The starting design is a nanobody set against a largely helical surface of the sulfhydryl light chain from oysters (Ostreidae). Its CDR3 loop lies on a patch rich in methionine and other nonpolar residues, while CDR2 and the adjoining framework rest along the patch's edge. All structures and outcomes described here are computed, with each design judged at its modelled interface, and none is measured.

Target: MSSSNTNPFGEQTYQLKDDMAADFSEAFEMYAKGRGFIHQDILKELLELVEQPMPEDEIKDIIETMCKGSSRLDLEAFLQIMTHKMRSTDPIEQLRDAFKEIDADGSGSIDRSELKEMMMSMMSNDYTEEEIDAMIDKADLDGDGEIDFEEFVAMMNDANP

Starting nanobody: QVQLQESGGGLVQPGGSLRLSCAASGSTISGADVGWYRQAPGKQREPVAISDSGGFTDYAEPVKGRFTISRDNAQNKVYLQMNSLKPEDTAVYYCWLLSLRRFLFSWGQGTQVTVSS

The two are predicted to dock like this:
């Protein structure tokens, strides 16, 4: 098996640093006041306190996803929200989010037709269908018709504008 | 091929400043997200800063208020102004370029920043 453009970032993922998590925990406790939770209506104000404001529709989506419609947020949920929010500065997490959108069931790979559909949707102004087919052919390193995350990143690194 | 070349690293005392530069070739940074990433020996790589194609900037929490990312689309360069440097900022700093629309993700070879008395 030929080794090619292995992702130099590996499986490294973003995590909150200890002092950042401590600062967010302290801010949470200012509003929780020993109860162990805050009401979801306070999340916007808490986000502003920690200088991480979010649009209202994004807040609503996060509450539905992270809190399952509950009116209360505990510290663990808040820290998970902040971990998600902070991923936006990490290019690998941005790429994982893009990959995950195609691979909705989390299998760890996407098939050729799913990838092509996504690329045609994103890139049709910049690349022809034939160019996209060639890019996918090159990236399927083991020829199994499936593209994993490392192959996905390698495709992006090898693209010539 | 897209290529990114960082410069401006070095040895600096705590509290000091450095300005990193990243020169891109082979593709324009206009319309792309650009940013900085760092890795200290024996530690996981961590994000530092992003300047997205629409002008939005954001920073990892440990560097907020101390670091400023900027870009010059006309000269195809990205900068990271690092103020109030601390020993924990010691790392190799990499610039990167990401454009999902162009199906491009590239990074440089890195420049060493060492903060030590």
């Amino acid at each position: 098996m030929s080794s090619s453009n292995t992702n130099p970032f590996g499986e490294q993922t973003y995590q909150l640093k200890d002092d950042m998590a401590a600062d967010f925990s302290e801010a949470f406790e200012m509003y929780a006041k020993g109860r162990g939770f805050i009401h979801q209506d306070i999340l916007k104000e808490l986000l502003e306190l920690v200088e991480q404001p979010m649009p209202e529709d994004e807040i609503k989506d996060i509450i539905e996803t992270m809190c399952k419609g509950s009116s209360r947020l505990d510290l663990e949920a808040f820290l998970q929200i902040m971990t998600h929010k902070m991923r936006s500065t990490d290019p690998i997490e941005q790429l994982r989010d893009a990959f995950k959108e195609i691979d909705a069931d989390g299998s760890g790979s996407i098939d050729r037709s799913e990838l092509k559909e996504m690329m045609m949707s994103m890139m049709s102004n910049d690349y022809t269908e034939e160019e996209i087919d060639a890019m996918i052919d090159k990236a399927d390193l083991d020829g199994d018709g499936e593209i994993d995350f490392e192959e996905f990143v390698a495709m992006m690194n090898d693209a010539n504008p | 091929q897209v290529q990114l070349q960082e410069s401006g690293g070095g040895l600096v005392q705590p509290g000091g400043s450095l300005r990193l530069s990243c020169a891109a070739s082979g593709s324009t940074i206009s319309g792309a997200d650009v940013g900085w990433y760092r890795q200290a020996p024996g530690k996981q790589r961590e994000p530092v800063a992003i300047s997205d194609s629409g002008g939005f900037t954001d920073y990892a929490e440990p560097v907020k208020g101390r670091f400023t990312i900027s870009r010059d689309n006309a000269q195809n360069k990205v900068y990271l102004q690092m103020n109030s440097l601390k020993p924990e900022d010691t790392a190799v700093y990499y610039c990167w370029l990401l454009s999902l629309r162009r199906f491009l993700f590239s990074w440089g070879q890195g420049t060493q920043v060492t903060v030590s008395s």

Residues are numbered sequentially along each chain, without an antibody numbering scheme. Substitutions are always in the binder, and each round is compared with the current lead, initially the starting design.

## Round 1: G26D, I50M, L98G

Binder G26 has no steady contact, I50 rests on target T89, and L98 lies against target Q94 and L95. In this variant, predicted recognition of the target is far poorer, and no reliable binding arrangement emerges. Glycine removes the side chain at 98 and may loosen CDR3, although the other substitutions could share responsibility.

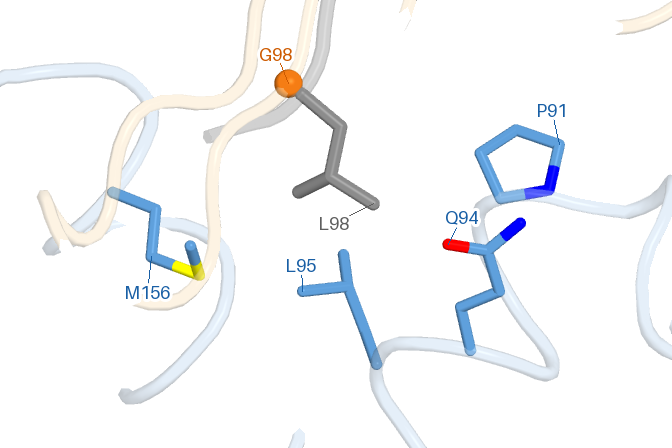
L98G overlaid on the earlier pose near target P91, Q94, L95 and M156, with the old side chain gray, the new one orange and target residues blue. In every panel, a dashed line is a polar contact in that particular model; a bond that most other predictions lack is treated as absent in the text.

## Round 2: G26L, L98I, F103N

Alongside the changes at G26 and L98, this round replaces F103, whose ring sits among target M119, M123, M135, F152, M155 and M156. The predicted consequence is greatly weakened binding, with no dependable placement. A small polar amide is probably a poor filling for this methionine-lined pocket, but its effect is not isolated.

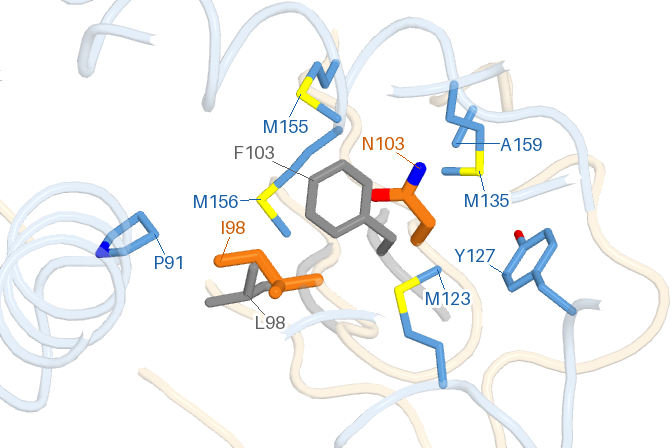
F103N and L98I overlaid on the earlier pose near target P91, M123, M135, M155 and M156.

## Round 3: G54K, D58S

In CDR2, G54 makes no lasting contact and D58 leans on target T89. The variant's engagement with the target likely intensifies, and it becomes the current lead.

S58 lies against target K85 and hydrogen-bonds to its backbone, while K54 remains free. Nearby, the backbone of binder Y59 gains a hydrogen bond to target Q52, I50 reaches target S88, and E61 meets target F24. A small neutral hydroxyl may let this edge settle closer than a carboxylate does, though lysine could also help on an acidic target.

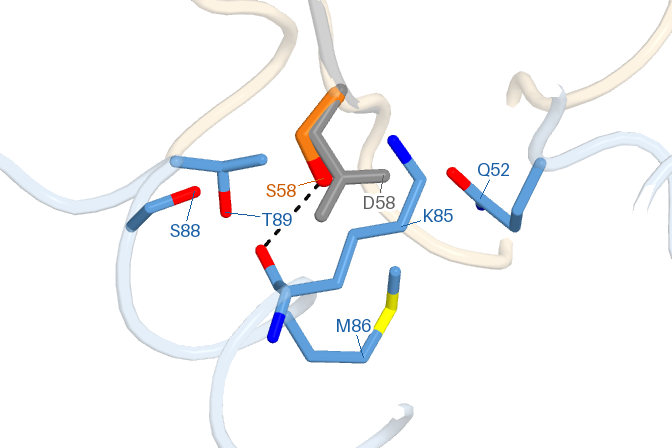
D58S near target Q52, K85, S88 and T89, with the old binder overlaid on the new pose.

## Round 4: T57I, L100F

The backbone of binder T57 hydrogen-bonds to target K85, and L100 touches target A98 and M156. Here the pair keeps predicted binding about steady, and the lead is unchanged.

F100 extends its contacts to target Q94, L95 and M122, but I57 has no steady partner and binder E61 leaves target F24. The gains and losses may cancel.

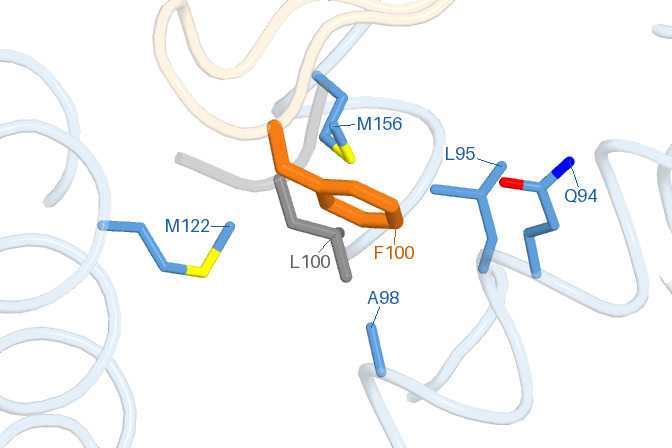
L100F among target Q94, L95, A98, M122 and M156.

## Round 5: I50T, F105M

Binder I50 covers target S88 and T89. F105 nestles among target P91, I92, L95, V153 and M156, and shares a backbone hydrogen bond with M156. In this variant, modelled recognition is poorer.

T50 hydrogen-bonds to the backbone of T89 but gives up S88. M105 loses I92, V153 and the backbone bond, and binder E61 parts from target M20 and F24. The new polar contact apparently cannot repay the looser fit.

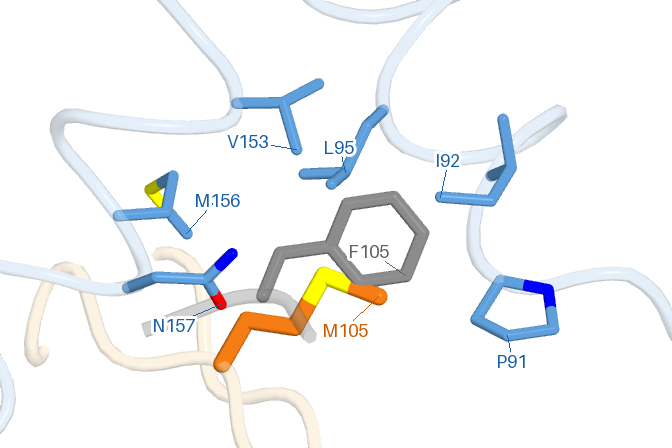
F105M beside target P91, I92, L95, V153 and M156.

## Round 6: W96F, R102K, S106T

Binder W96 rests on target P91, the backbone of R102 hydrogen-bonds to target Y127, and S106 grazes target N157. The computed consequence is much weaker binding.

All the new residues keep these contacts. CDR2 shifts, however: F56 trades target P55 for I62, and Y59 loses its bond to target Q52. The local contacts do not explain so large a decline.

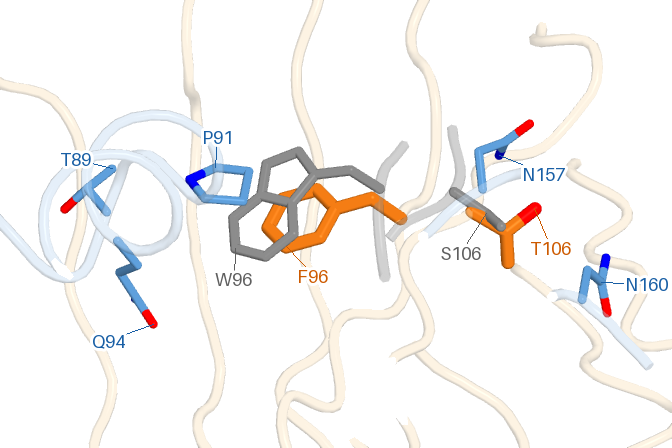
W96F and S106T near target T89, P91, Q94, N157 and N160.

## Round 7: D33I, F105Y

Binder D33 only brushes target Q94, while F105 occupies the nonpolar hollow around target L95 and V153. Engagement likely fades sharply, and the model cannot place the variant with confidence. Tyrosine may bury a hydroxyl without a partner, or isoleucine may suit the polar Q94 poorly.

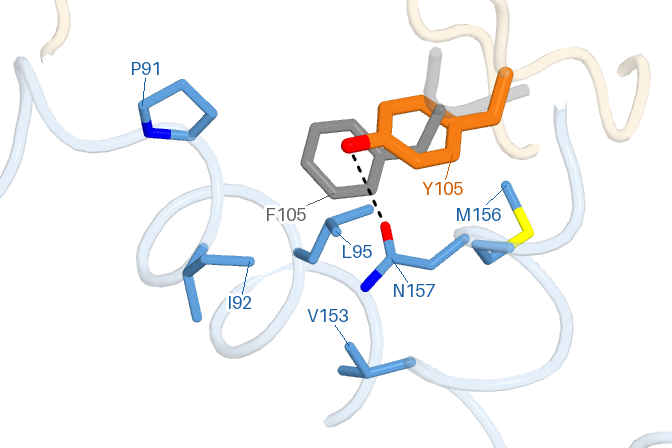
F105Y beside target P91, I92, L95, V153 and M156.

## Round 8: L100A, S106T

Binder L100 spans target A98 and M156, and S106 sits at the fringe near target N157. Here the pair greatly lowers predicted binding, leaving no credible pose. Alanine probably leaves nonpolar surface uncovered. Yet S106T also appears in round 6, and its extra branching could disturb the loop.

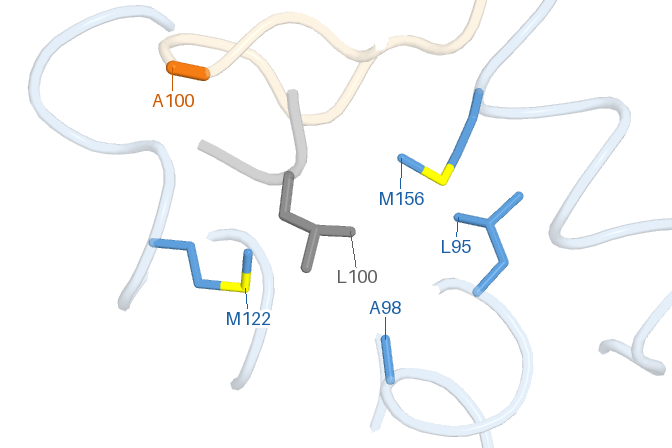
L100A overlaid on the earlier pose near target L95, A98, M122 and M156.

## Round 9: F56S, L100F, R101S

Binder F56 touches target P55, L100 meets target A98 and M156, and R101 forms a salt bridge with target D126. In this variant, predicted recognition is far poorer, with no settled arrangement. Since F100 is accommodated in round 4, suspicion falls on the serines or on the combination, which strips bulk from both loops at once.

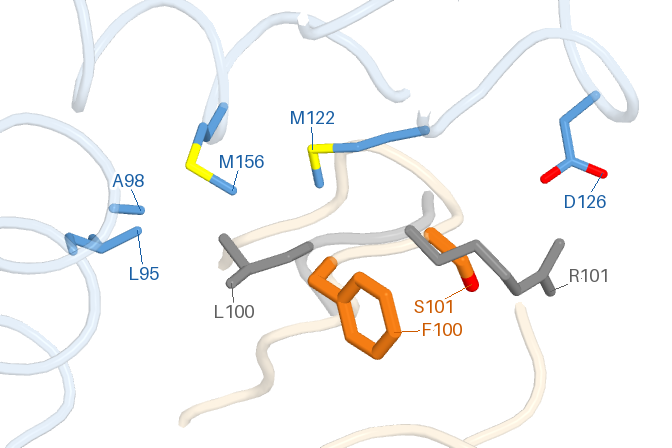
L100F and R101S overlaid on the earlier pose near target L95, A98, M122, D126 and M156.

## Round 10: T57I, F103D, F105D

Binder T57 bonds to target K85 through its backbone, and F103 and F105 fill the hollows flanking target M156. The predicted consequence is severely weakened binding, without a trustworthy pose. T57I is tolerated in round 4, so the likely cause is the cost of stripping water from carboxylates to bury them among nonpolar side chains.

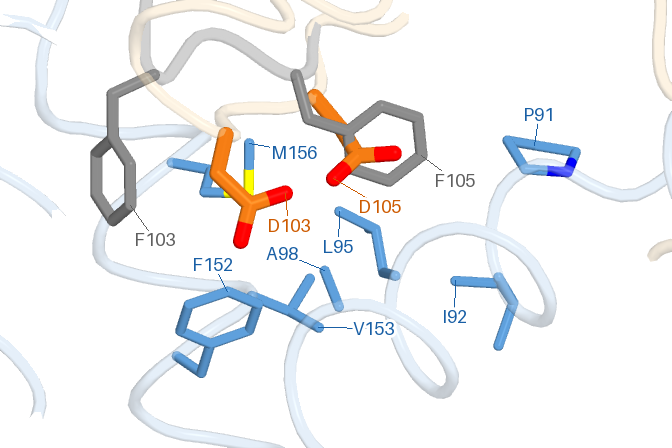
F103D and F105D overlaid on the earlier pose near target P91, L95, F152, V153 and M156.

## Round 11: L98Q, F103Y

Binder L98 lies across target P91, Q94 and L95, and F103 sits in the methionine pocket. Engagement likely fades steeply, and the variant finds no convincing position. Each substitution adds a polar group to a largely nonpolar contact, so either could be responsible.

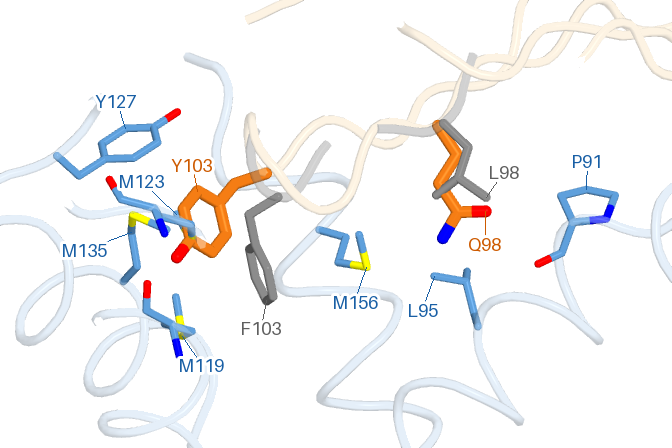
F103Y and L98Q overlaid on the earlier pose near target P91, L95, M119, M123, M135 and M156.

## Round 12: D33N, R101F

Binder D33 skims target Q94, and R101 pairs with target D126. Here the substitutions raise predicted binding, and the variant becomes the current lead.

N33 hydrogen-bonds to Q94, while F101 lightly touches target M122 and M123; binder F105 slips off target I92. The salt bridge is evidently dispensable in this combination. An amide can both donate and accept hydrogen bonds, which may suit Q94, but credit cannot be divided between the substitutions.

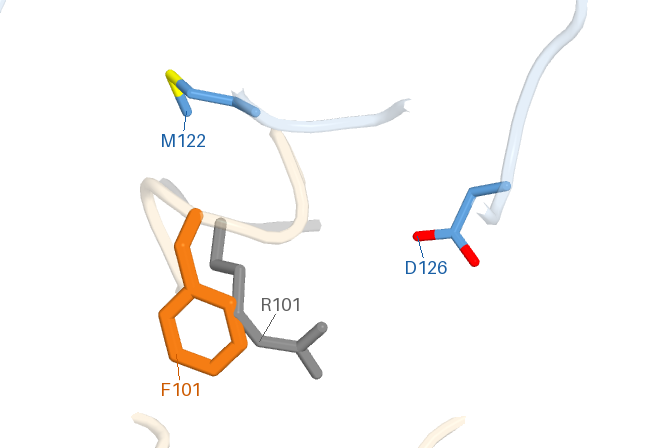
R101F beside target M122 and D126.

## Round 13: W96V, F105L

Binder W96 covers target P91, and F105 now contacts target F9, P91, L95, V153 and M156. In this variant, modelled recognition is far poorer, and its placement is uncertain. Shrinking both aromatic residues may leave P91 uncovered, or losing tryptophan may weaken the base of CDR3.

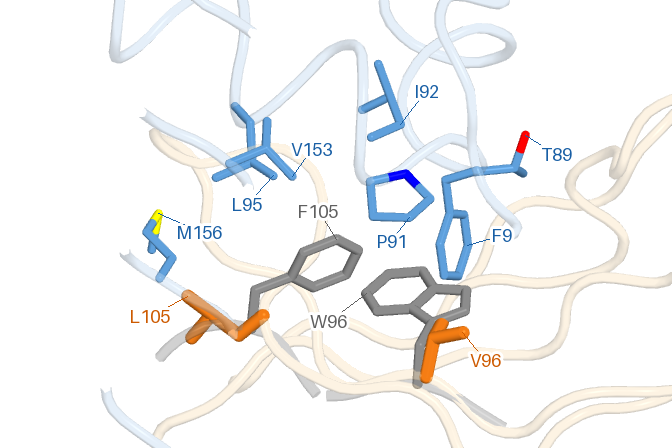
F105L and W96V overlaid on the earlier pose near target F9, P91, L95, V153 and M156.

## Round 14: F56S, T57I, L100F

Binder F56 now lies against the target's acidic D57, E58 and D61. Binder T57 bonds to target K85, and L100 touches target A98 and M156. The predicted consequence is strengthened binding, and this variant becomes the current lead.

S56 and S58 hydrogen-bond to the side of target K85. I57 keeps the backbone bond to K85 and also lies against target P53, bonding backbone to backbone. F100 again adds target Q94, L95 and M122. Removing a ring from acidic surroundings may let CDR2 seat more closely. The contrast with rounds 4 and 9 suggests that these substitutions depend on one another or on those from round 12.

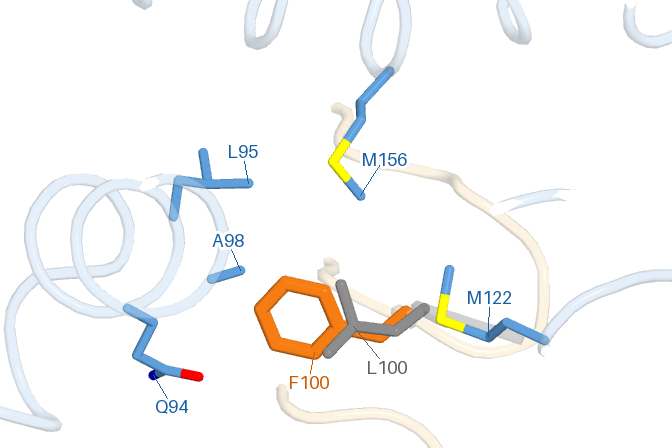
L100F against target Q94, L95, A98, M122 and M156.

## Round 15: D52E, F105L

Binder D52 sits near the like-charged target E58, and F105 fills its hollow beside target L95 and V153. Engagement likely remains about steady, and the lead stays.

E52 retains the charge conflict. L105 keeps the backbone bond to target M156 but loses the ring's nonpolar contacts, while binder Y37 and W107 reach target D90 and P91, respectively, perhaps compensating. Leucine's tolerance here points to W96V, alone or in combination, as the problem in round 13.

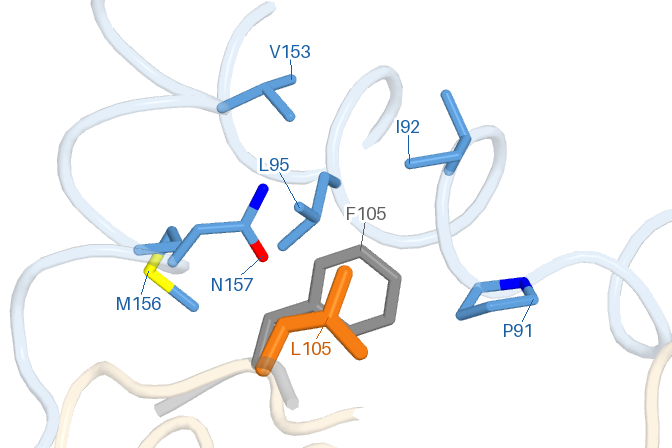
F105L beside target P91, I92, L95, V153 and M156.

## What this target wants

The best design comes from round 14 and carries D33N, G54K, F56S, T57I, D58S, L100F and R101F. Its modelled interface is confident, and its predicted binding is far better than the starting design's.

Final nanobody: QVQLQESGGGLVQPGGSLRLSCAASGSTISGANVGWYRQAPGKQREPVAISDSKGSISYAEPVKGRFTISRDNAQNKVYLQMNSLKPEDTAVYYCWLLSFFRFLFSWGQGTQVTVSS

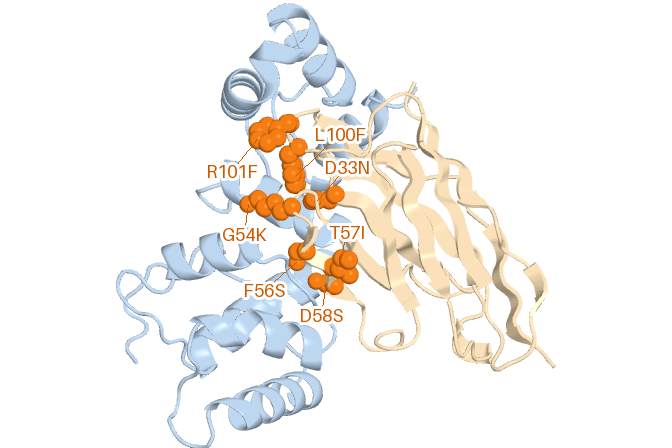
The final complex, with the target pale blue, the binder pale orange and side chains that differ from the start as orange spheres.

The predictions favor a nonpolar CDR3 over the target's helices: W96 on P91, L98 on Q94 and L95, leucine or phenylalanine at 100 over A98, and F103 in the methionine pocket. Binder position 105 takes phenylalanine or, in one setting, leucine, with its backbone bonded to target M156.

At the rim, they favor neutral hydrogen-bonding groups: binder N33 facing target Q94, and S56 and S58 facing target K85, with I57 against target P53. The salt bridge to target D126 appears optional.

They disfavor polar or charged groups at binder positions 98, 103 and 105, and much smaller side chains at 96, 98 and 100. Because every round changes several residues, these preferences are inferences from combinations, and each may depend on its neighbors.